User: Which surface of bacterial acylphosphatase does this antibody Fv cover?

Target: MTVERKRAQIRIAGKVQGVFFRASAREQARARNLGGWVRNNPDGTVEAVLEGPADDVEEVVEWAHHGPKAAQVDDIDVQWMDPKGDVQTFEVRR

Starting design: VH: EVKLEESGAELVRPGASVTLSCAASGYTLTKRAIHWVKQPPVGGLEWIGTLSAGAGLTAYNQNFKGRATLTADKSSSTAYMELRSLTSEDSAVYYCTRNAFLEHDGISYLVIDYWGQGTSVTVSS VL: DIQMTQSPSSLSASLGGKVTITCQSSQDIKNKLGWYQHKPGKGPRLLIHYASTLLPDIPSRFSGSGSGRDYSFSISNLEPEDTATYYCLQLRSRPATFGAGTKLELK

The predicted pose of the binder on its target:
Amino acid sequence: MTVERKRAQIRIAGKVQGVFFRASAREQARARNLGGWVRNNPDGTVEAVLEGPADDVEEVVEWAHHGPKAAQVDDIDVQWMDPKGDVQTFEVRR
Amino acid sequence: EVKLEESGAELVRPGASVTLSCAASGYTLTKRAIHWVKQPPVGGLEWIGTLSAGAGLTAYNQNFKGRATLTADKSSSTAYMELRSLTSEDSAVYYCTRNAFLEHDGISYLVIDYWGQGTSVTVSS
Amino acid sequence: DIQMTQSPSSLSASLGGKVTITCQSSQDIKNKLGWYQHKPGKGPRLLIHYASTLLPDIPSRFSGSGSGRDYSFSISNLEPEDTATYYCLQLRSRPATFGAGTKLELK
């Protein structure tokens, strides 16, 4: 049985920096063995890439609409892509 | 207070289409996926499809063979299911439901936490 | 699709007793399973999530256990209000799928 894989690139706007968003996203992604990364952008948004089994990627993308308890997510831009295979672990960047 | 209010009972003829609505309040509709579930008079619950408007995803049960279409209107906070080419086998109660996240050992997991009251659809000649 | 096999289809039990309902999935669902109580005229009510974790307002006489493909749900010290149909639901993979249900009646 072949497991469908997906890649998502997301950009999260709102009160999302300084609220443990990156650490929480890493925790959610690593619990599901997803590859990718998360970072704070200079414009105040949080950006992430997630790659792995489709159901697991989709669950973390859905979680990102809430974020950690302290976050206030106003908007999220989700871009679905084919898997690239260039991320093996999930890391916080810069 | 979260509410999912479904549209009223429908009596329709075989071959017709019906559109059921699910008005959400107490949360932002696009932040949570909506599922539609069929409860036939005999038998158990059957999942029809999921709309994750915020993620841009829609998924359907193959048993409905492309006869179901899920949409949402952000401005009215209302989700819709259109069910086409109705037969007597489509006579059922239809629920809308939503996803939430609940924690177990520090990790958030999906649940379906709220259900509408159900809409009865009767397909009769 | 992930098939959920729930048994038994019906139960009759005495007040104060204990019942156990099982669900088996066609593949590993990694504890992504909920147990629901369904009474006529209402939407189902979530009792247990992640196979074993009770929601805050659910009495401790309800319990869930299991892992992998094999899951159990028990009600101890049965009360009249427990008369209902009970379902398991997996949320590991789309489409979400339900067990066929267990109708519980108290004598």

Advisor: It covers two helices and the edge of the neighbouring sheet. One helix presents an acidic stretch, Asp55, Asp56, Glu58, Glu59 and Glu62, followed by Trp63, His65 and His66; the other contributes Gln28 and Arg32. Numbering is sequential along each chain, not by an antibody scheme. All structures here are predicted, and the binding outcomes are computed from them, not measured.

User: What does light-chain S93G do to binding?

Advisor: Nothing notable; predicted binding holds steady. Ser93 in CDR-L3 hydrogen-bonds to target Asp55, which glycine only grazes. A bond from heavy-chain Arg32 to target His66 also goes, so neither seems essential. The starting sequence remains the working design.

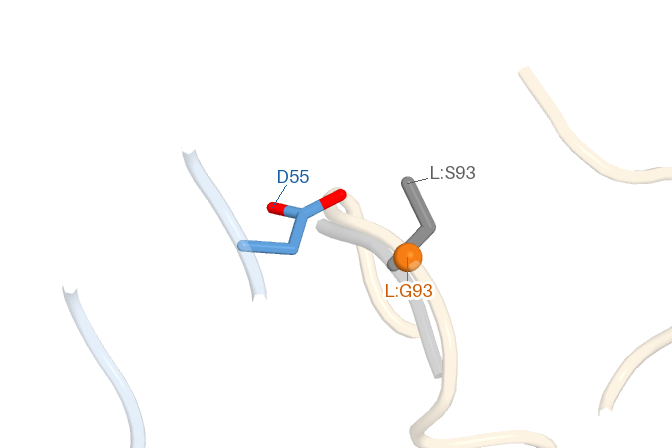
Light-chain S93G beside target Asp55, with the old side chain gray, the new one orange and target residues blue. The close-ups each come from a single predicted structure, whose polar contacts are dashed; the text goes by what most predictions agree on, which may be fewer bonds.

User: Does heavy-chain Y109P make the binder stick better?

Advisor: No, predicted binding is far worse. Tyr109 in CDR-H3 only brushes target Arg32 and Glu59, yet the proline variant cannot be placed reliably on the target. The tyrosine may support the loop's shape, and it stays.

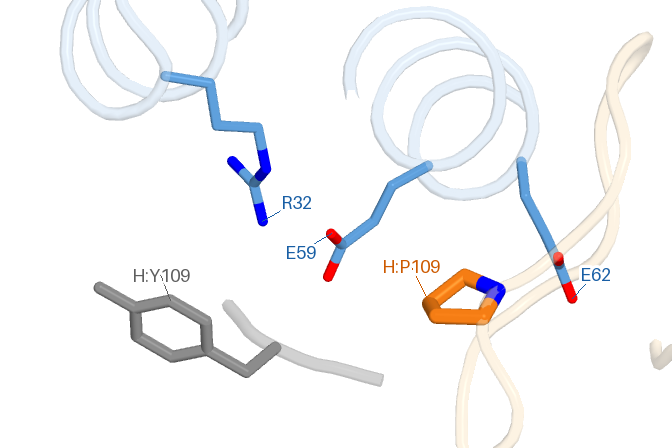
Heavy-chain Y109P, laid onto the earlier pose, with target Arg32, Glu59 and Glu62.

User: True or false: heavy-chain A33R would outperform the working design.

Advisor: True, it is predicted to bind better. Ala33 in CDR-H1 reaches target Glu62 through a backbone hydrogen bond, whereas arginine lies against that glutamate and forms a salt bridge. This apparently outweighs losing heavy-chain Lys31's contacts with target His65 and Val73, and heavy-chain Arg32's bond to target His66. A33R is carried forward.

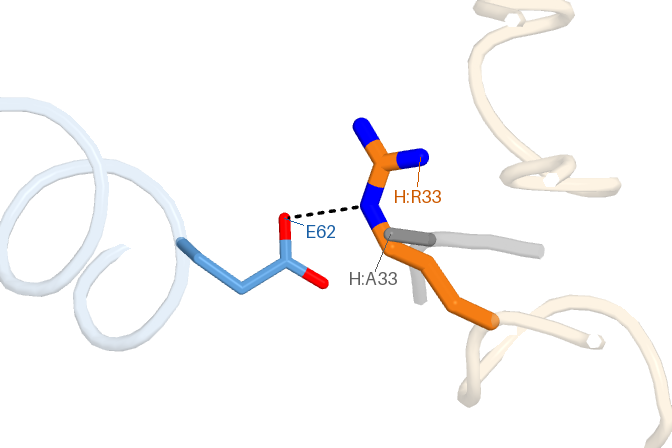
Heavy-chain A33R with target Glu62.

User: What outcome would you anticipate from heavy-chain Y109R?

Advisor: A steep decline in predicted binding. Tyr109 now rests against target Arg32, and the variant has no dependable pose. Charge repulsion could contribute, but proline also fares badly, so loss of the tyrosine is the simpler inference.

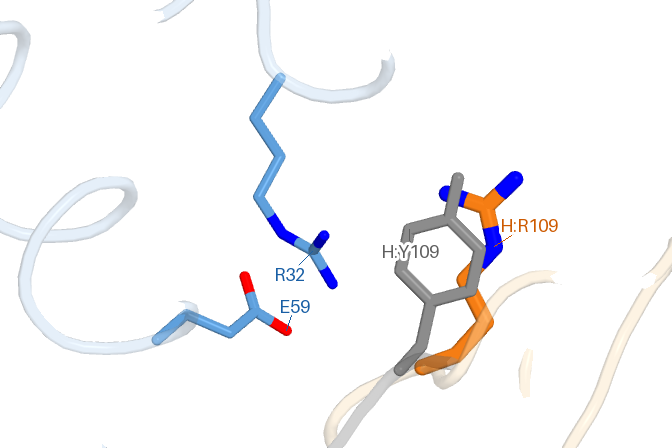
Heavy-chain Y109R with target Arg32 and Glu59.

User: Should heavy-chain K31Y be avoided?

Advisor: Yes, modelled binding drops. Either residue at this CDR-H1 position makes a backbone hydrogen bond to target His66, and the variant even gains a bond from heavy-chain Asn99 to target Glu62. The contacts do not explain the decline.

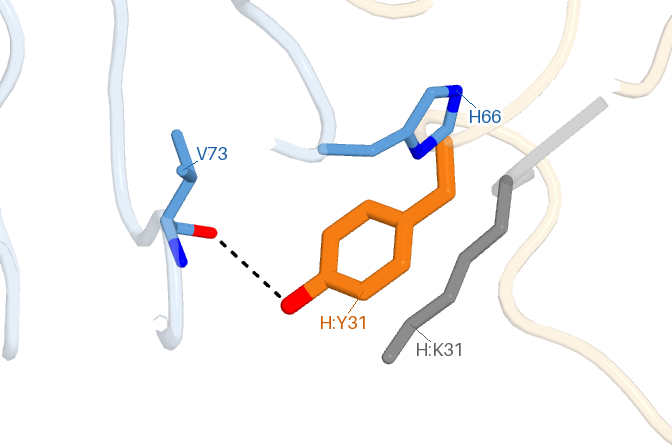
Heavy-chain K31Y with target His66 and Val73.

User: Consider heavy-chain S108D. Does it raise, lower or preserve binding?

Advisor: It raises predicted binding. Ser108 in CDR-H3 holds target Gln28 and Arg32 through backbone hydrogen bonds. Aspartate keeps those, adds side-chain bonds to target Gln28 and Trp63, and nestles against the tryptophan. Its carboxylate seems well placed to accept hydrogen bonds from both the amide and the indole. S108D joins the working design.

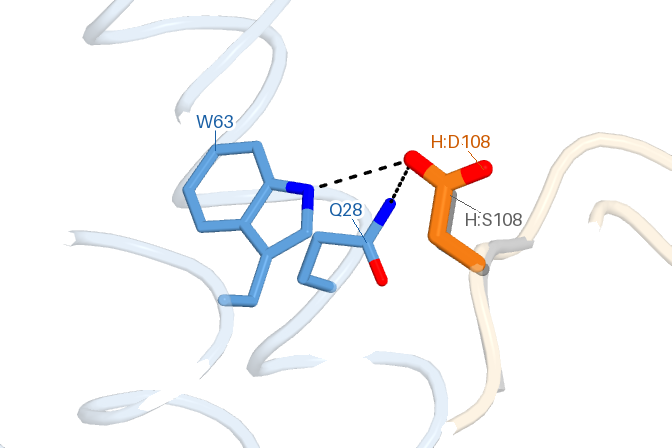
Heavy-chain S108D with target Gln28 and Trp63.

User: What does heavy-chain F101W do to binding?

Advisor: It greatly weakens computed binding. Phe101 in CDR-H3 sits against target Glu59, Glu62, Trp63 and His66. Tryptophan retains these contacts and adds a hydrogen bond to His66, but heavy-chain Leu110 loses its packing against target Glu59. The larger ring may crowd the site.

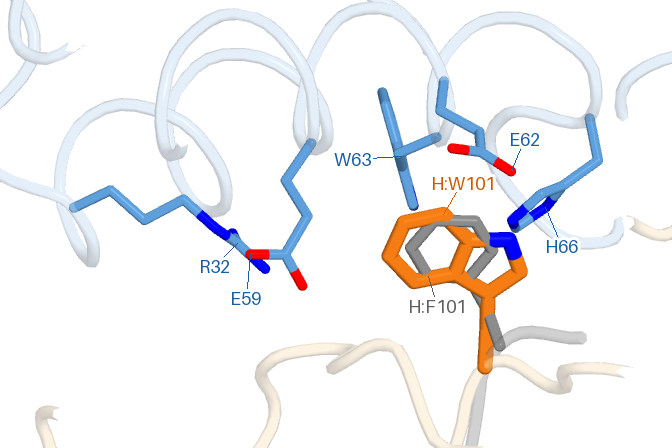
Heavy-chain F101W with target Arg32, Glu59, Glu62, Trp63 and His66.

User: Does heavy-chain F101L make the binder hold more tightly?

Advisor: Yes, predicted binding improves. Leucine keeps only the packing against target Glu62 and Trp63, and light-chain Ser93 loses its bond to target Asp55. However, heavy-chain Lys31 now settles against target His65 and His66, and heavy-chain Arg33 gains a salt bridge to target Glu58. A smaller side chain plausibly lets its neighbours seat better, which also fits the tryptophan result. F101L is kept.

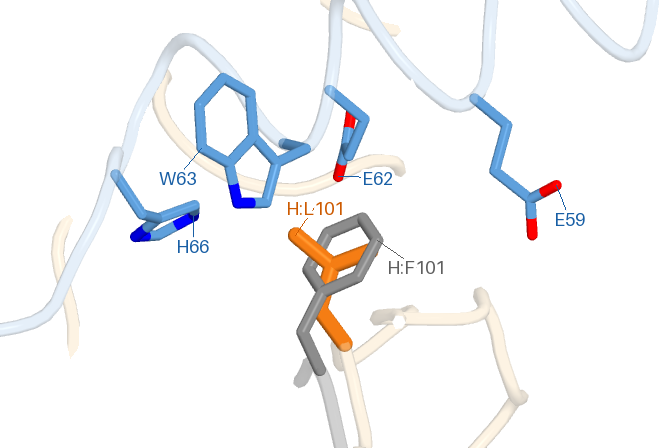
Heavy-chain F101L with target Glu59, Glu62, Trp63 and His66.

User: True or false: light-chain K32T would outperform the working design.

Advisor: False, it is predicted to underperform badly. Lys32 in CDR-L1 forms salt bridges with target Asp56 and Glu59, despite the positive target Arg32 nearby. Threonine makes no lasting contact, and heavy-chain Arg33 loses its bridge to target Glu58. Lysine's reach and charge both appear useful here.

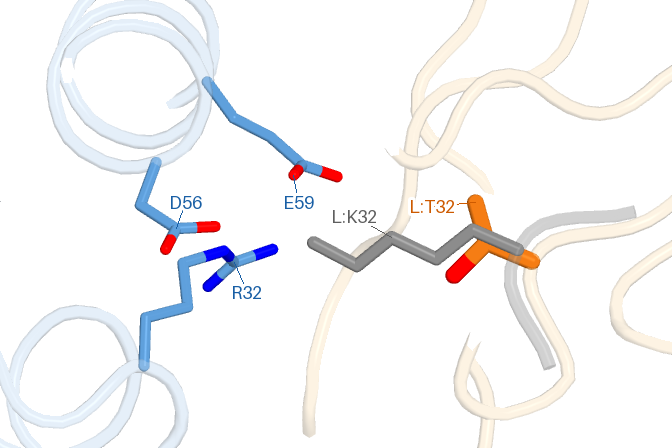
Light-chain K32T with target Arg32, Asp56 and Glu59.

User: What would you anticipate from heavy-chain D108Q?

Advisor: A large decline in modelled binding. Glutamine preserves the backbone bonds and the contacts with target Trp63, but loses aspartate's side-chain bond to target Gln28. A longer, neutral side chain may be unable to satisfy both partners.

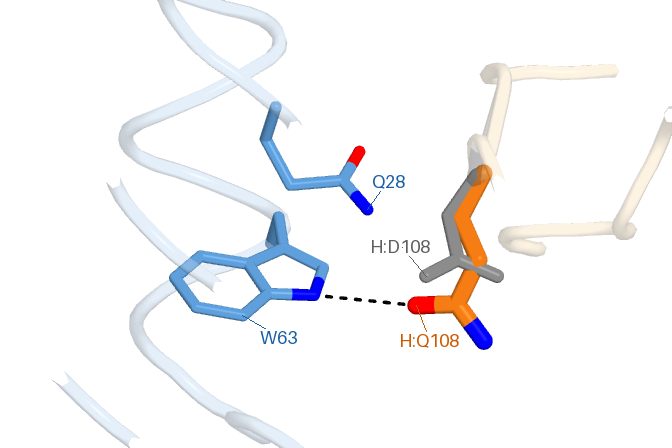
Heavy-chain D108Q with target Gln28 and Trp63.

User: Should heavy-chain D108I be avoided?

Advisor: Yes, predicted binding drops sharply. Isoleucine keeps the backbone bonds and touches target Gln28 and Trp63, but its side chain cannot hydrogen-bond to either. Light-chain Lys32 also loses its bridge to target Asp56. New contacts elsewhere, including heavy-chain Ala55 against target Val78, apparently do not compensate. Asp108 stays.

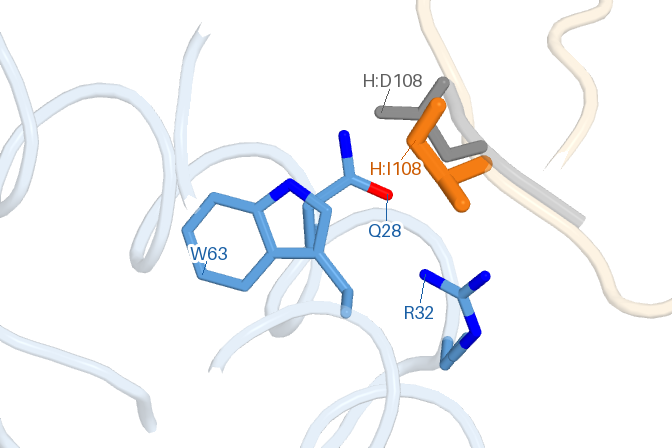
Heavy-chain D108I with target Gln28, Arg32 and Trp63.

User: Consider heavy-chain K31H. Does it raise, lower or preserve binding?

Advisor: It lowers computed binding greatly. In the working design, Lys31 lies along target His65 and His66 and hydrogen-bonds to His66 and the backbone of target Val73. Histidine merely skims target Glu62 and His66. Heavy-chain Arg33 also loses its salt bridge to Glu62, and heavy-chain Ala55 its bond to target Trp80. Since tyrosine also does worse, the site probably prefers a long, flexible amine to a ring.

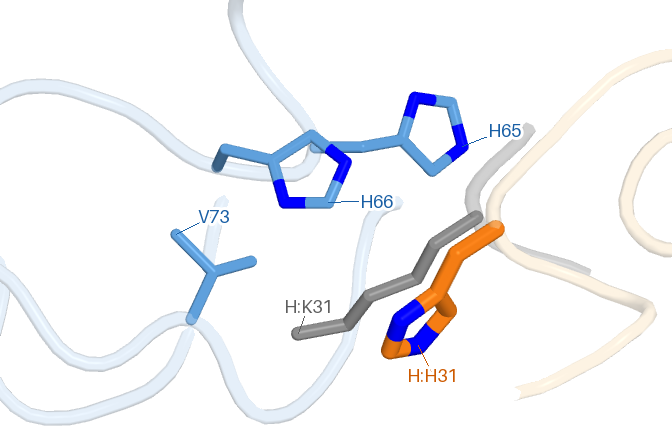
Heavy-chain K31H with target His65, His66 and Val73.

User: What does heavy-chain R33S do to binding?

Advisor: Nothing notable; it is expected to hold steady. Serine gives up arginine's salt bridges to target Glu58 and Glu62, but hydrogen-bonds to Glu62 through both backbone and side chain. The earlier gain over alanine may therefore reflect a polar side chain engaging Glu62, with charge optional. The working design keeps Arg33.

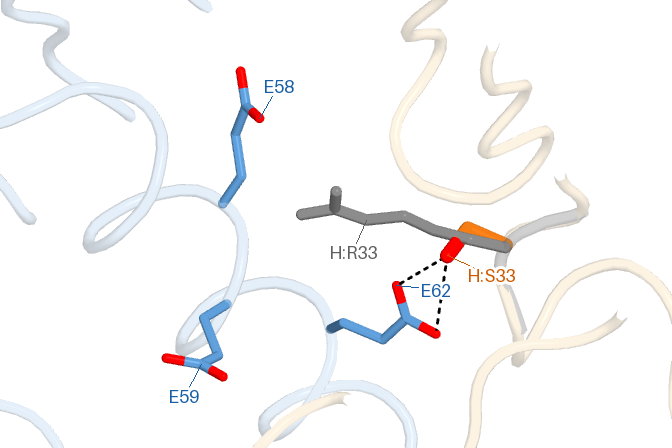
Heavy-chain R33S with target Glu58, Glu59 and Glu62.

User: Does heavy-chain N99D make the binder stick better?

Advisor: No, predicted binding is much worse. Asn99 in CDR-H3 lightly touches target Glu62. Aspartate bonds to target His66 instead, the binder shifts, and heavy-chain Lys31 loses its packing against target His65 and His66 and its bond to target Val73. Repulsion from Glu62 may drive the shift, which the few new contacts do not seem to offset.

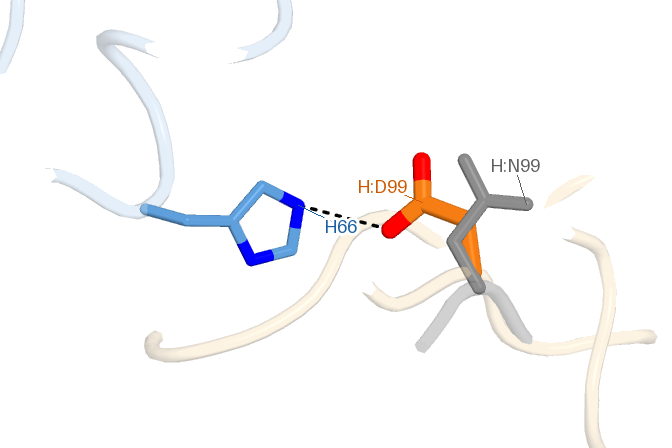
Heavy-chain N99D with target His66, the old binder laid onto the new pose.

User: True or false: heavy-chain G54A would outperform the working design.

Advisor: False, it is expected to underperform. Gly54 in CDR-H2 just reaches target His65, Ile76 and Val78. Alanine presses against His65, while heavy-chain Lys31 loses that contact, heavy-chain Ile107 leaves target Glu27, and light-chain Arg94 loses its bridge to target Glu4. Even a methyl group may disturb how the binder sits.

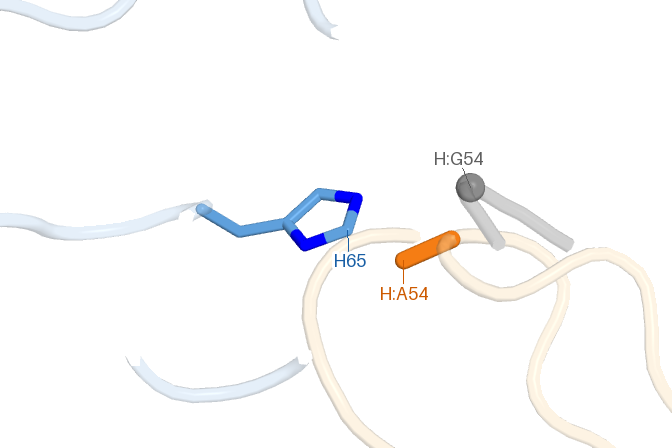
Heavy-chain G54A with target His65.

User: Which design comes out best overall?

Advisor: The one carrying heavy-chain A33R/F101L/S108D. It has a confidently modelled interface and is predicted to bind far better than the start.

Final design: VH: EVKLEESGAELVRPGASVTLSCAASGYTLTKRRIHWVKQPPVGGLEWIGTLSAGAGLTAYNQNFKGRATLTADKSSSTAYMELRSLTSEDSAVYYCTRNALLEHDGIDYLVIDYWGQGTSVTVSS VL: DIQMTQSPSSLSASLGGKVTITCQSSQDIKNKLGWYQHKPGKGPRLLIHYASTLLPDIPSRFSGSGSGRDYSFSISNLEPEDTATYYCLQLRSRPATFGAGTKLELK

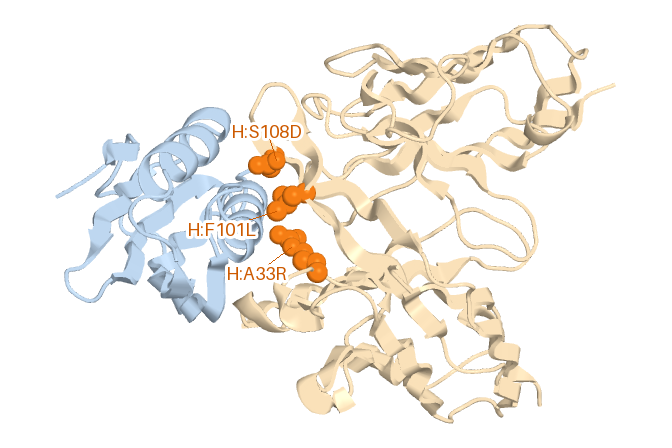
The final complex, target pale blue and binder pale orange, with side chains that differ from the start as orange spheres.

User: What does this target want from a binder?

Advisor: The predictions favor positive or neutral polar groups facing its acidic helix: lysine at light-chain 32 for target Asp56 and Glu59, and arginine or serine at heavy-chain 33 for target Glu62. Light-chain Arg92 and Arg94 also form salt bridges there, though no variant tests them. Around target Trp63, the predictions favor a modest hydrophobic side chain, leucine, at heavy-chain 101, and aspartate at heavy-chain 108, where it also engages target Gln28.

In the heavy chain, they favor keeping Lys31, Gly54, Asn99 and Tyr109, so a residue with little target contact is not necessarily free to change. They disfavor rings at 31, added bulk at 54 or 101, negative charge at 99, glutamine or isoleucine at 108, and proline or arginine at 109.